# Substitutions in a minibinder against dynein light chain roadblock

Target, dynein light chain roadblock from Bilateria: MAEVEDTLKRIQSINGVIGTIVVNAEGIPIRSTLDNSTSVQYAGLLHQLTMKARGTVRDIDPQNDLSFLRIRSKKHEIMVSTDKEYLLIVIQNPAG

Starting minibinder, 87 residues: MSVEEFRDYLRRELGYPEEDIDHLAQVLADIRDAPDFSDDEKREWRERLIRRAAEGPDAAFTVAAQFHLTHLRRILERERRERRRRR

Co-folded model of the target and the binder:
Amino acid sequence: MAEVEDTLKRIQSINGVIGTIVVNAEGIPIRSTLDNSTSVQYAGLLHQLTMKARGTVRDIDPQNDLSFLRIRSKKHEIMVSTDKEYLLIVIQNPAG
Amino acid sequence: MSVEEFRDYLRRELGYPEEDIDHLAQVLADIRDAPDFSDDEKREWRERLIRRAAEGPDAAFTVAAQFHLTHLRRILERERRERRRRR
């Protein structure tokens, strides 16, 4: 538990990181550095998107599984690391 | 490449500001010291960080975030394994 908290602090301190969210299997944020409404919105949307991406990866190759999803938009980079129990989400503001 | 050599590279070859150099040097040290990674994995992460740093700070800090996310996943996997063994 302390090791998890230490690692979350390191992620939040990375240049350009504006938020970190830990989401459970039901799509509910259980830890977040963002306000509650933003956290619920991001968690729900990214949980749905990630489940679709997992389905796509498995449909292409049933022996494979999604491990990491990266979304680059005009304003943000969103990284989702998939874990057996959780989705680990980082929102980062690109420097350029 | 050592942490000090990386600092010099960022400063002299790439022109990074000192705040970014301090942060990225710490990331390189964190990769070196991570307990849940093999020597080969550590080498690959270090090489990726150095390569992406040449593309600019945005690319370097993206790799930093990817590494720490991967590390967090490994910690959670280890904790689940240890919970099962303690029963």
């Amino acid at each position: 538990m302390a090791e998890v908290e230490d690692t979350l602090k390191r992620i939040q301190s990375i240049n350009g990181v504006i938020g970190t969210i830990v989401v459970n299997a039901e799509g509910i944020p259980i830890r977040s550095t963002l306000d509650n409404s933003t956290s619920v919105q991001y968690a729900g949307l990214l949980h749905q998107l990630t489940m679709k991406a997992r389905g796509t990866v498995r449909d292409i190759d049933p022996q494979n599984d999604l491990s990491f999803l990266r979304i680059r938009s005009k304003k943000h980079e969103i990284m989702v690391s998939t874990d057996k129990e959780y989705l680990l989400i980082v929102i980062q503001n690109p420097a350029g | 490449m050592s942490v000090e050599e990386f600092r010099d590279y960022l400063r002299r070859e790439l022109g990074y500001p000192e705040e970014d150099i301090d942060h990225l040097a710490q990331v390189l040290a964190d990769i070196r010291d991570a307990p849940d990674f093999s020597d080969d994995e550590k080498r690959e992460w270090r090489e990726r960080l150095i390569r992406r740093a040449a593309e600019g700070p945005d690319a370097a800090f993206t790799v930093a975030a990817q590494f720490h996310l991967t590390h967090l996943r490994r910690i959670l996997e280890r904790e689940r394994r240890e919970r099962r063994r303690r029963r």

The site combined a helical target surface (V4, T7, L8, R10, I11, I14) with hydrophobic strand residues (F68, M79, L88, V90), bordered by acidic E3, D83 and E85. The binder laid helix 4 across it, while helix 2 reached target I14 and N15. All structures and outcomes here were predicted by computer, and none was measured.

Step 1. H23→D + D58→S + Q66→K + L69→A appeared detrimental to predicted binding. Binder L69 had nestled among target I11, F68, S81, L88 and V90, whereas alanine only grazed S81 and L88. Binder position 23 also lost its packing against target I14. Either loss could have mattered, and the starting design was retained.

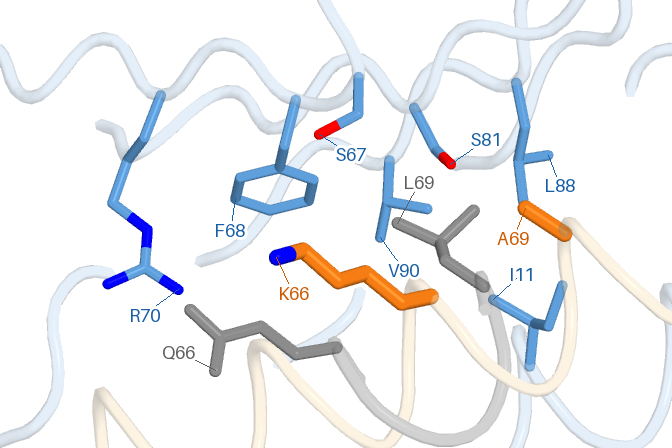
L69→A and Q66→K near target F68, L88 and V90, with old side chains gray, new ones orange and target residues blue. Here and below, any dashes link polar atoms that lie close in one sampled model; some don't hold up in repeat predictions, and the text doesn't count them.

Step 2. For the H68→Y variant, predicted binding improved. Tyrosine kept the histidine's contacts with target R10, I11 and I14 and added T7, while binder Q26 came against target R10. The larger ring probably covered this helical surface more fully. The substitution was carried forward.

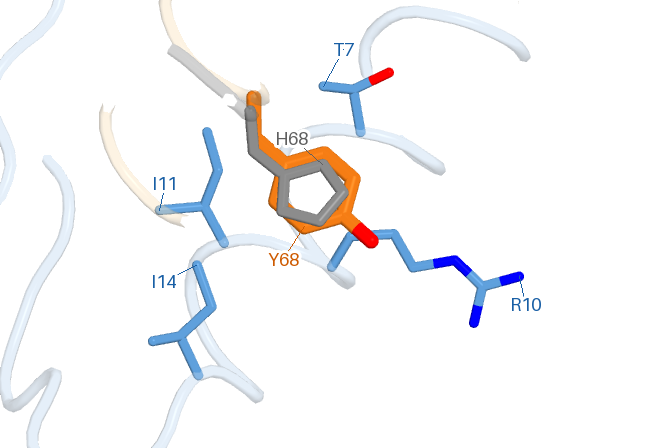
H68→Y beside target T7, R10, I11 and I14.

Step 3. According to the prediction, the L69→A variant bound worse than the best design so far. Alanine still met target F68 but lost S81, L88 and V90. In this setting, leucine seemed necessary to fill the space above the strands, and it stayed.

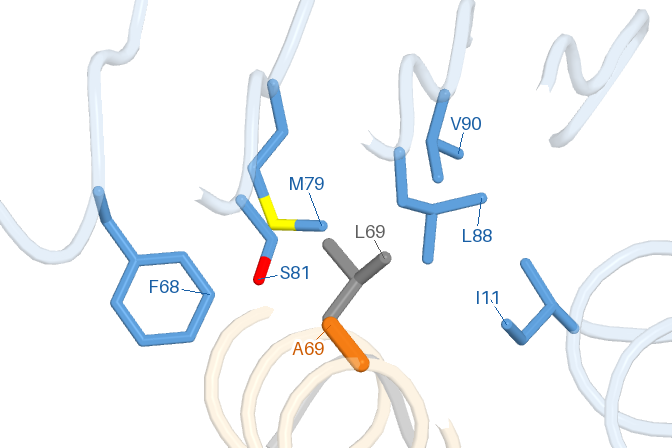
L69→A near target F68, S81, L88 and V90.

Step 4. D20→L + Y68→H + R73→S + L76→S gave a much weaker predicted binder and was dropped. The replaced residues had supplied hydrogen bonds to target N15 and the T82 backbone, and packing against T7 and L88. The variant could not be placed reliably, so its contacts were unknown.

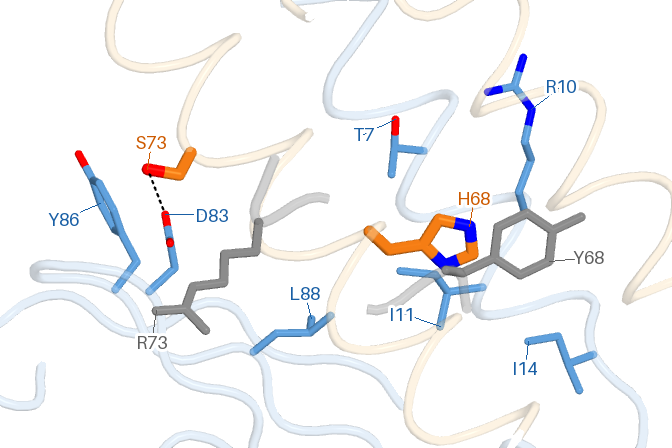
Y68→H and R73→S with target T7, R10, I14 and D83.

Step 5. After Y68→L, the binder was expected to bind far more loosely. Leucine reached target R10 and I11 but not T7 or I14, and gains elsewhere, including a salt bridge from binder R73 to target D83, did not compensate. A broad ring apparently suited this surface better than a branched chain, and tyrosine remained.

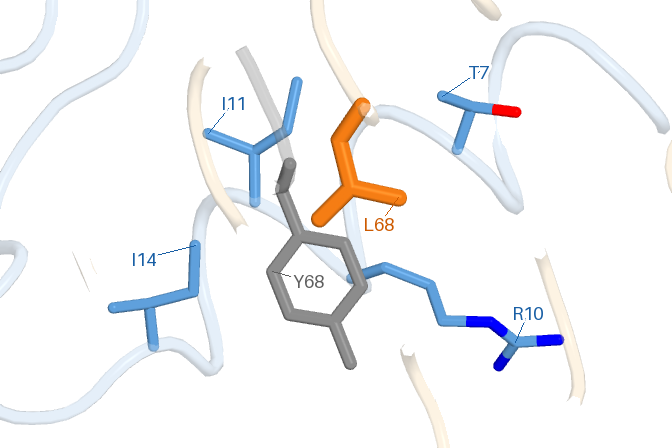
Y68→L beside target T7, R10, I11 and I14.

Step 6. Computationally, the binder carrying R73→W bound very unfavorably compared with the best design so far. Tryptophan still lay against target D83 but lost the hydrogen bond to the T82 backbone. A bulky, uncharged ring probably fitted this acidic edge poorly, and arginine was kept.

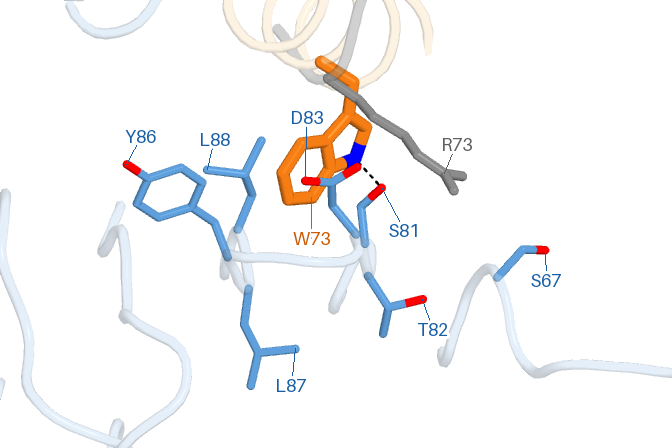
R73→W near target T82, D83 and Y86.

Step 7. H23→S + T62→D + L72→Y + I75→Y appeared harmful to modelled binding and was discarded. The binder shifted, and its D62 formed a salt bridge with target R70. Binder position 72 exchanged target T7, L8 and L88 for V22, I30 and R31, suggesting that tyrosine did not fit where leucine had, though its effect was not isolated.

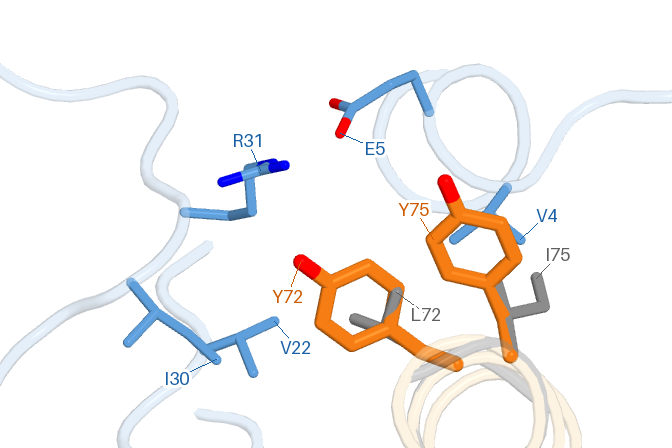
L72→Y and I75→Y near target V4, V22, I30 and R31, with the old binder laid onto the new pose.

Step 8. For the F61→Y + L69→F + L72→E + R73→M variant, predicted binding deteriorated sharply, and the set was dropped. No dependable arrangement of the complex emerged. One plausible cost was putting a charge where binder L72 had met hydrophobic target V4, L8 and L88.

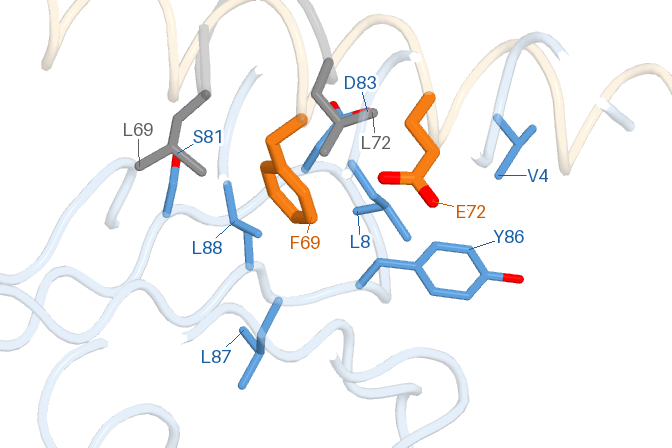
L69→F and L72→E with target V4, L8, S81 and L88.

Step 9. According to the prediction, D8→E + E19→D + H23→D + Y68→F bound about as well as the best design so far, which stayed in place. In a shifted pose, binder F68 kept target T7, R10 and I11, while binder D23 met target I14 and hydrogen-bonded to N15. The tyrosine hydroxyl seemed dispensable, unless the other substitutions masked its loss.

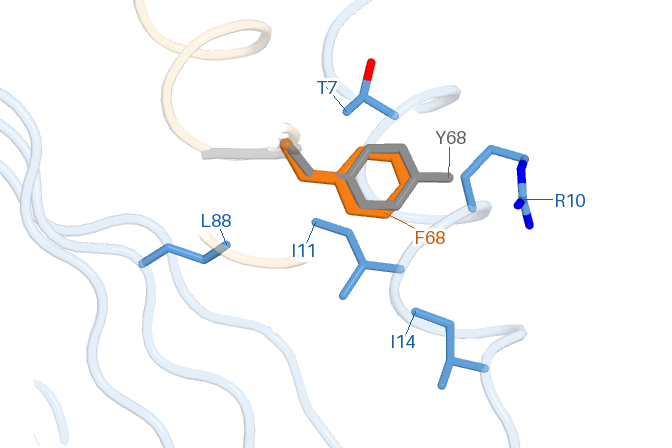
Y68→F beside target T7, R10 and I11, with the old binder overlaid on the new pose.

Step 10. D20→Y + L69→M + R80→E made a weaker predicted binder and was not kept. Methionine touched more of the strands, adding target M79 and V80. However, binder position 20 lost its hydrogen bond to target N15, and position 80 lost salt bridges to target D83 and E85. These polar losses may have outweighed the extra packing.

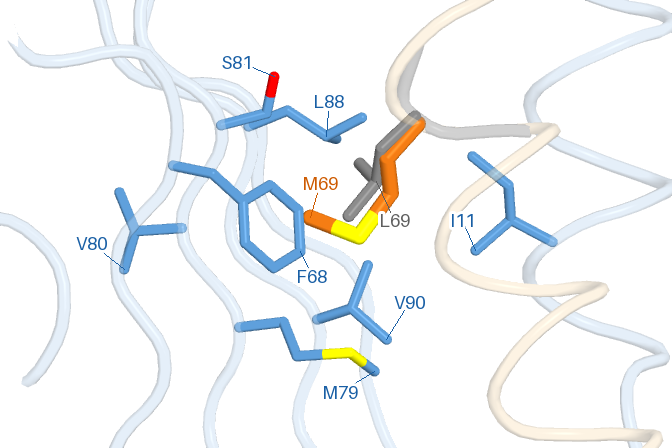
L69→M among target F68, M79, V80 and L88.

Step 11. After R78→H, the binder was predicted to bind more loosely. Arginine had formed a salt bridge with target E3, whereas the shorter, mostly neutral histidine found no lasting partner. That lost charge pair was the likely cause, and arginine stayed.

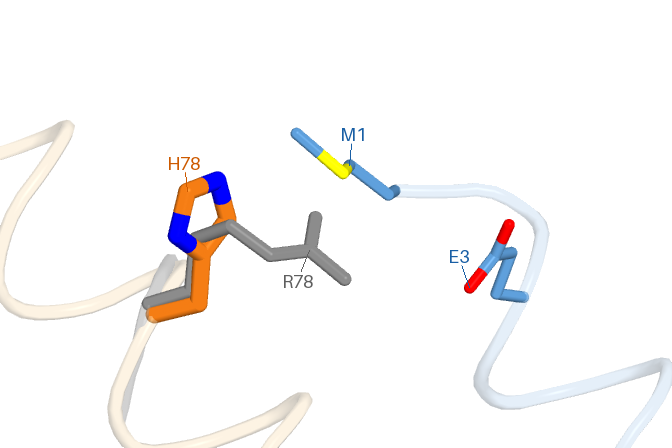
R78→H near target M1 and E3.

Step 12. Computationally, the binder carrying D58→S + F61→M + A65→V bound far more favorably than the best design so far. Alanine had met only target M79, and valine added I14 and V90, plausibly filling a hydrophobic gap between helix and strands. Methionine preserved contact with target I14 and N15, while serine loosened contact with the target's C-terminus. No substitution was isolated, and all three were carried forward.

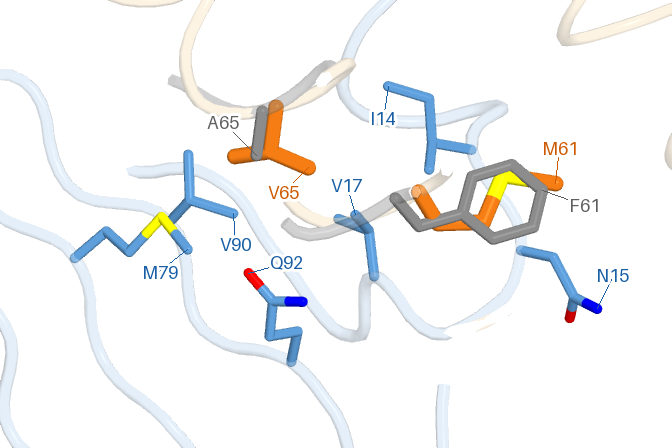
A65→V and F61→M near target I14, N15, M79 and V90.

Step 13. L69→A appeared inconsequential for predicted binding and was not adopted. Alanine retained only target L88, but the binder shifted, bringing its H23, D30 and S58 to target I14, R10 and R70, respectively. These gains may have offset the lost packing. Compared with step 3, this showed how a substitution's effect depended on the surrounding sequence.

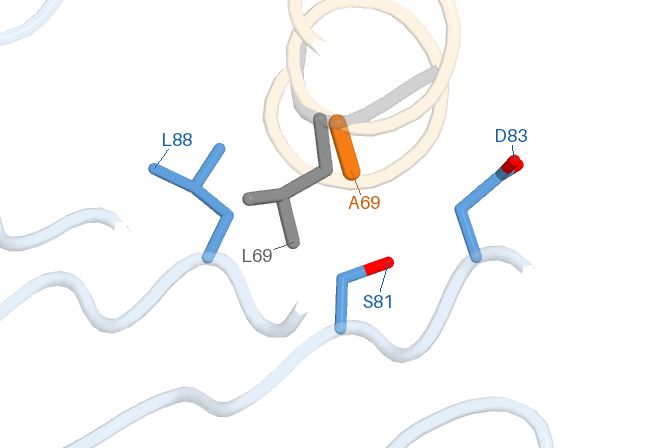
L69→A near target S81, D83 and L88, with the old binder laid onto the new pose.

Step 14. For the E19→D + V65→A + H71→K variant, computed binding deteriorated, and the set was discarded. Binder position 65 lost target I14 and V90, while positions 19 and 71 were only peripheral. Removing the valine was therefore the likeliest cause.

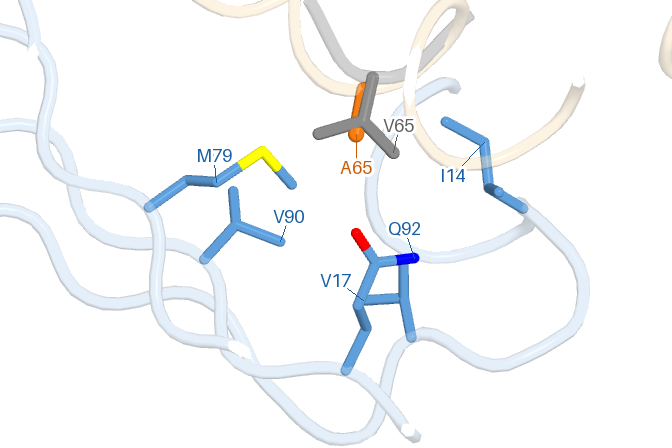
V65→A near target I14, M79 and V90.

Step 15. According to the prediction, H23→T + L69→W + L72→M bound far worse than the best design so far and was dropped. Methionine kept the contacts of binder L72, while threonine traded a hydrogen bond to the target S13 backbone for packing against I14. Tryptophan lost target F68, M79 and V90, perhaps because it was too large to settle against the strands.

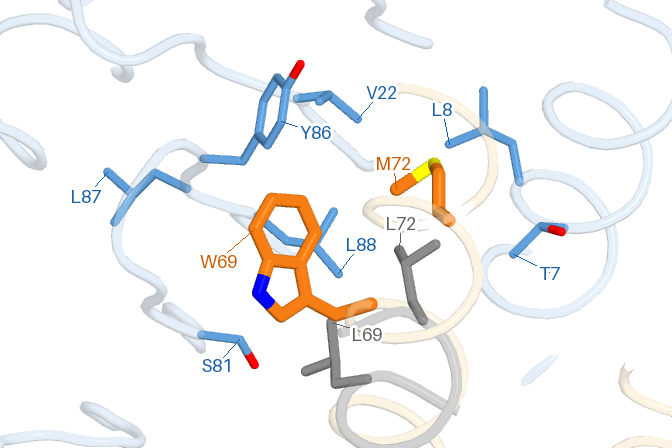
L69→W and L72→M near target T7, L8, S81 and L88.

Step 16. A64→F + H71→S + R73→G + R78→W yielded a much weaker modelled binder and was not kept. In a shifted pose, phenylalanine reached target I11 and I14, but the arginines' contacts with target D83 and E3 vanished. Those losses echoed steps 6 and 11, and glycine may also have destabilized helix 4.

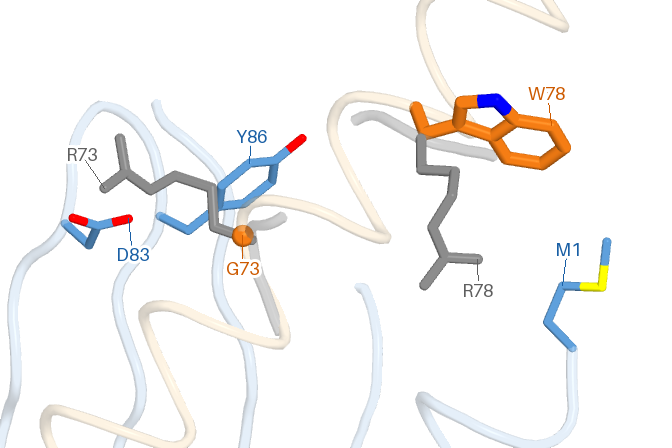
R73→G and R78→W with target M1, D83 and Y86, the old binder overlaid on the new pose.

Step 17. After H23→A + S58→D + V65→I, the binder was expected to bind much as before, so the best design so far stood. Isoleucine kept valine's partners and added target V17, while binder positions 23 and 58 made no lasting contact. Either branched side chain seemed acceptable at binder position 65, and serine at 58 did not appear essential.

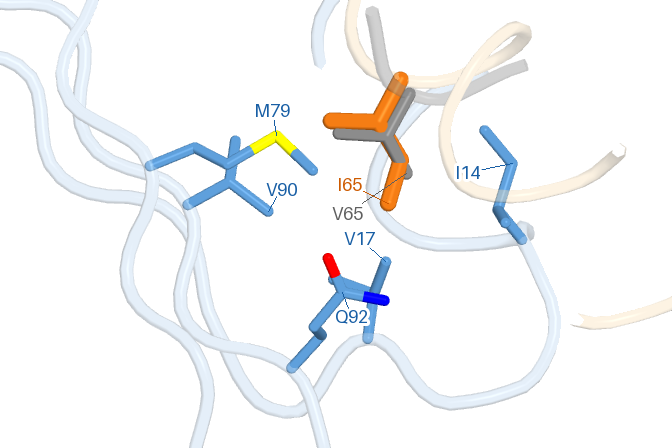
V65→I among target I14, V17, M79 and V90.

Step 18. Computationally, the binder carrying H23→D + D39→E + L69→A + H71→L bound favorably compared with the best design so far, and all four substitutions were kept. The pose shifted, with binder D23 meeting target I14 and hydrogen-bonding to the N15 backbone. Binder D30 and P35 reached target M1, which binder L71 only brushed, and binder E39 had no steady partner. Alanine again retained only target L88. Since L69→A alone had been neutral, the gain apparently needed at least one of its companions.

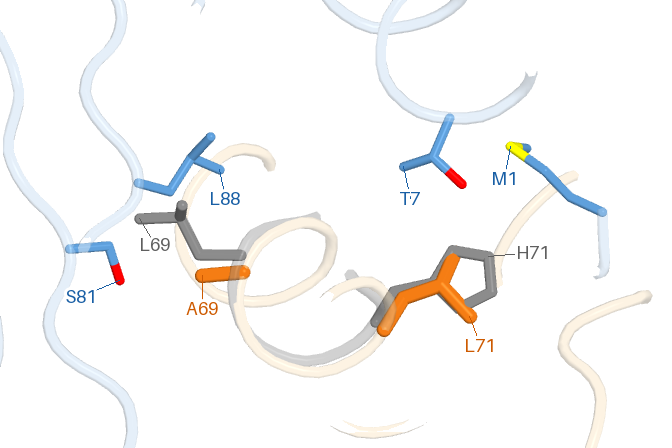
L69→A and H71→L near target M1, T7, S81 and L88, with the old binder laid onto the new pose.

Step 19. E19→D appeared to make little difference to predicted binding and was not adopted. Aspartate rested against target N15, which glutamate had only skimmed, but this loop contact seemed to add little.

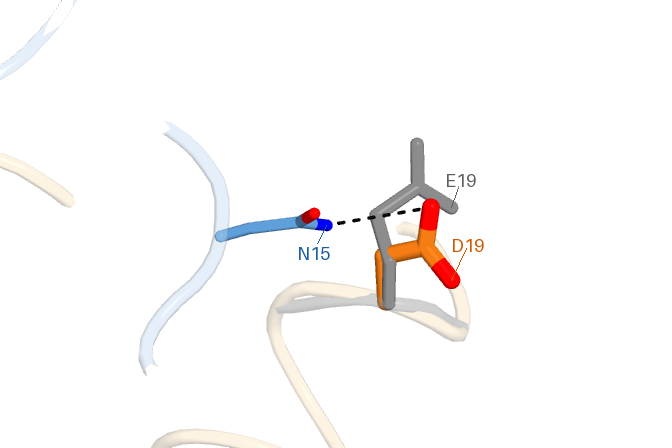
E19→D beside target N15.

The best design overall came from step 18 and was predicted to bind far better than the start, with a confidently modelled interface. It carried H23→D + D39→E + D58→S + F61→M + A65→V + H68→Y + L69→A + H71→L.

Final sequence: MSVEEFRDYLRRELGYPEEDIDDLAQVLADIRDAPDFSEDEKREWRERLIRRAAEGPSAAMTVAVQFYATLLRRILERERRERRRRR

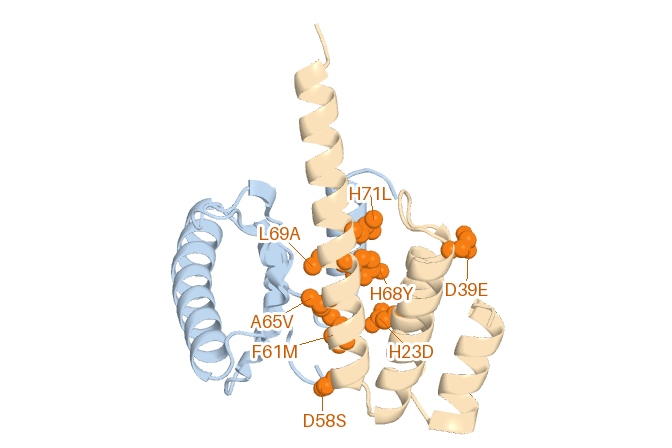
The final complex, with the target pale blue, the binder pale orange and side chains that differ from the start as orange spheres.

The predictions favored a hydrophobic face on binder helix 4. An aromatic ring at position 68 covered target T7, R10 and I11. Valine or isoleucine at binder position 65, alongside methionine at 61, packed against the target's strands, and leucine at 72 met target V4, T7 and L88. Binder position 69 depended on context: leucine was preferred at first, and alanine was tolerated once positions 58, 61 and 65 had changed.

Around this core, the predictions favored arginines at binder positions 73 and 78, and less certainly 80, facing the target's acidic borders. In the final model, binder R73 and R80 paired with target D83 and E85, while binder R78 hydrogen-bonded to the target A2 backbone. On binder helix 2, D23 and D30 engaged the target N15 backbone and R10, respectively.

The predictions argued against leucine or histidine at binder position 68 and against replacing those arginines. Large rings at 69 or 72 and a negative charge at 72 also looked best avoided, although these were tried only alongside other substitutions.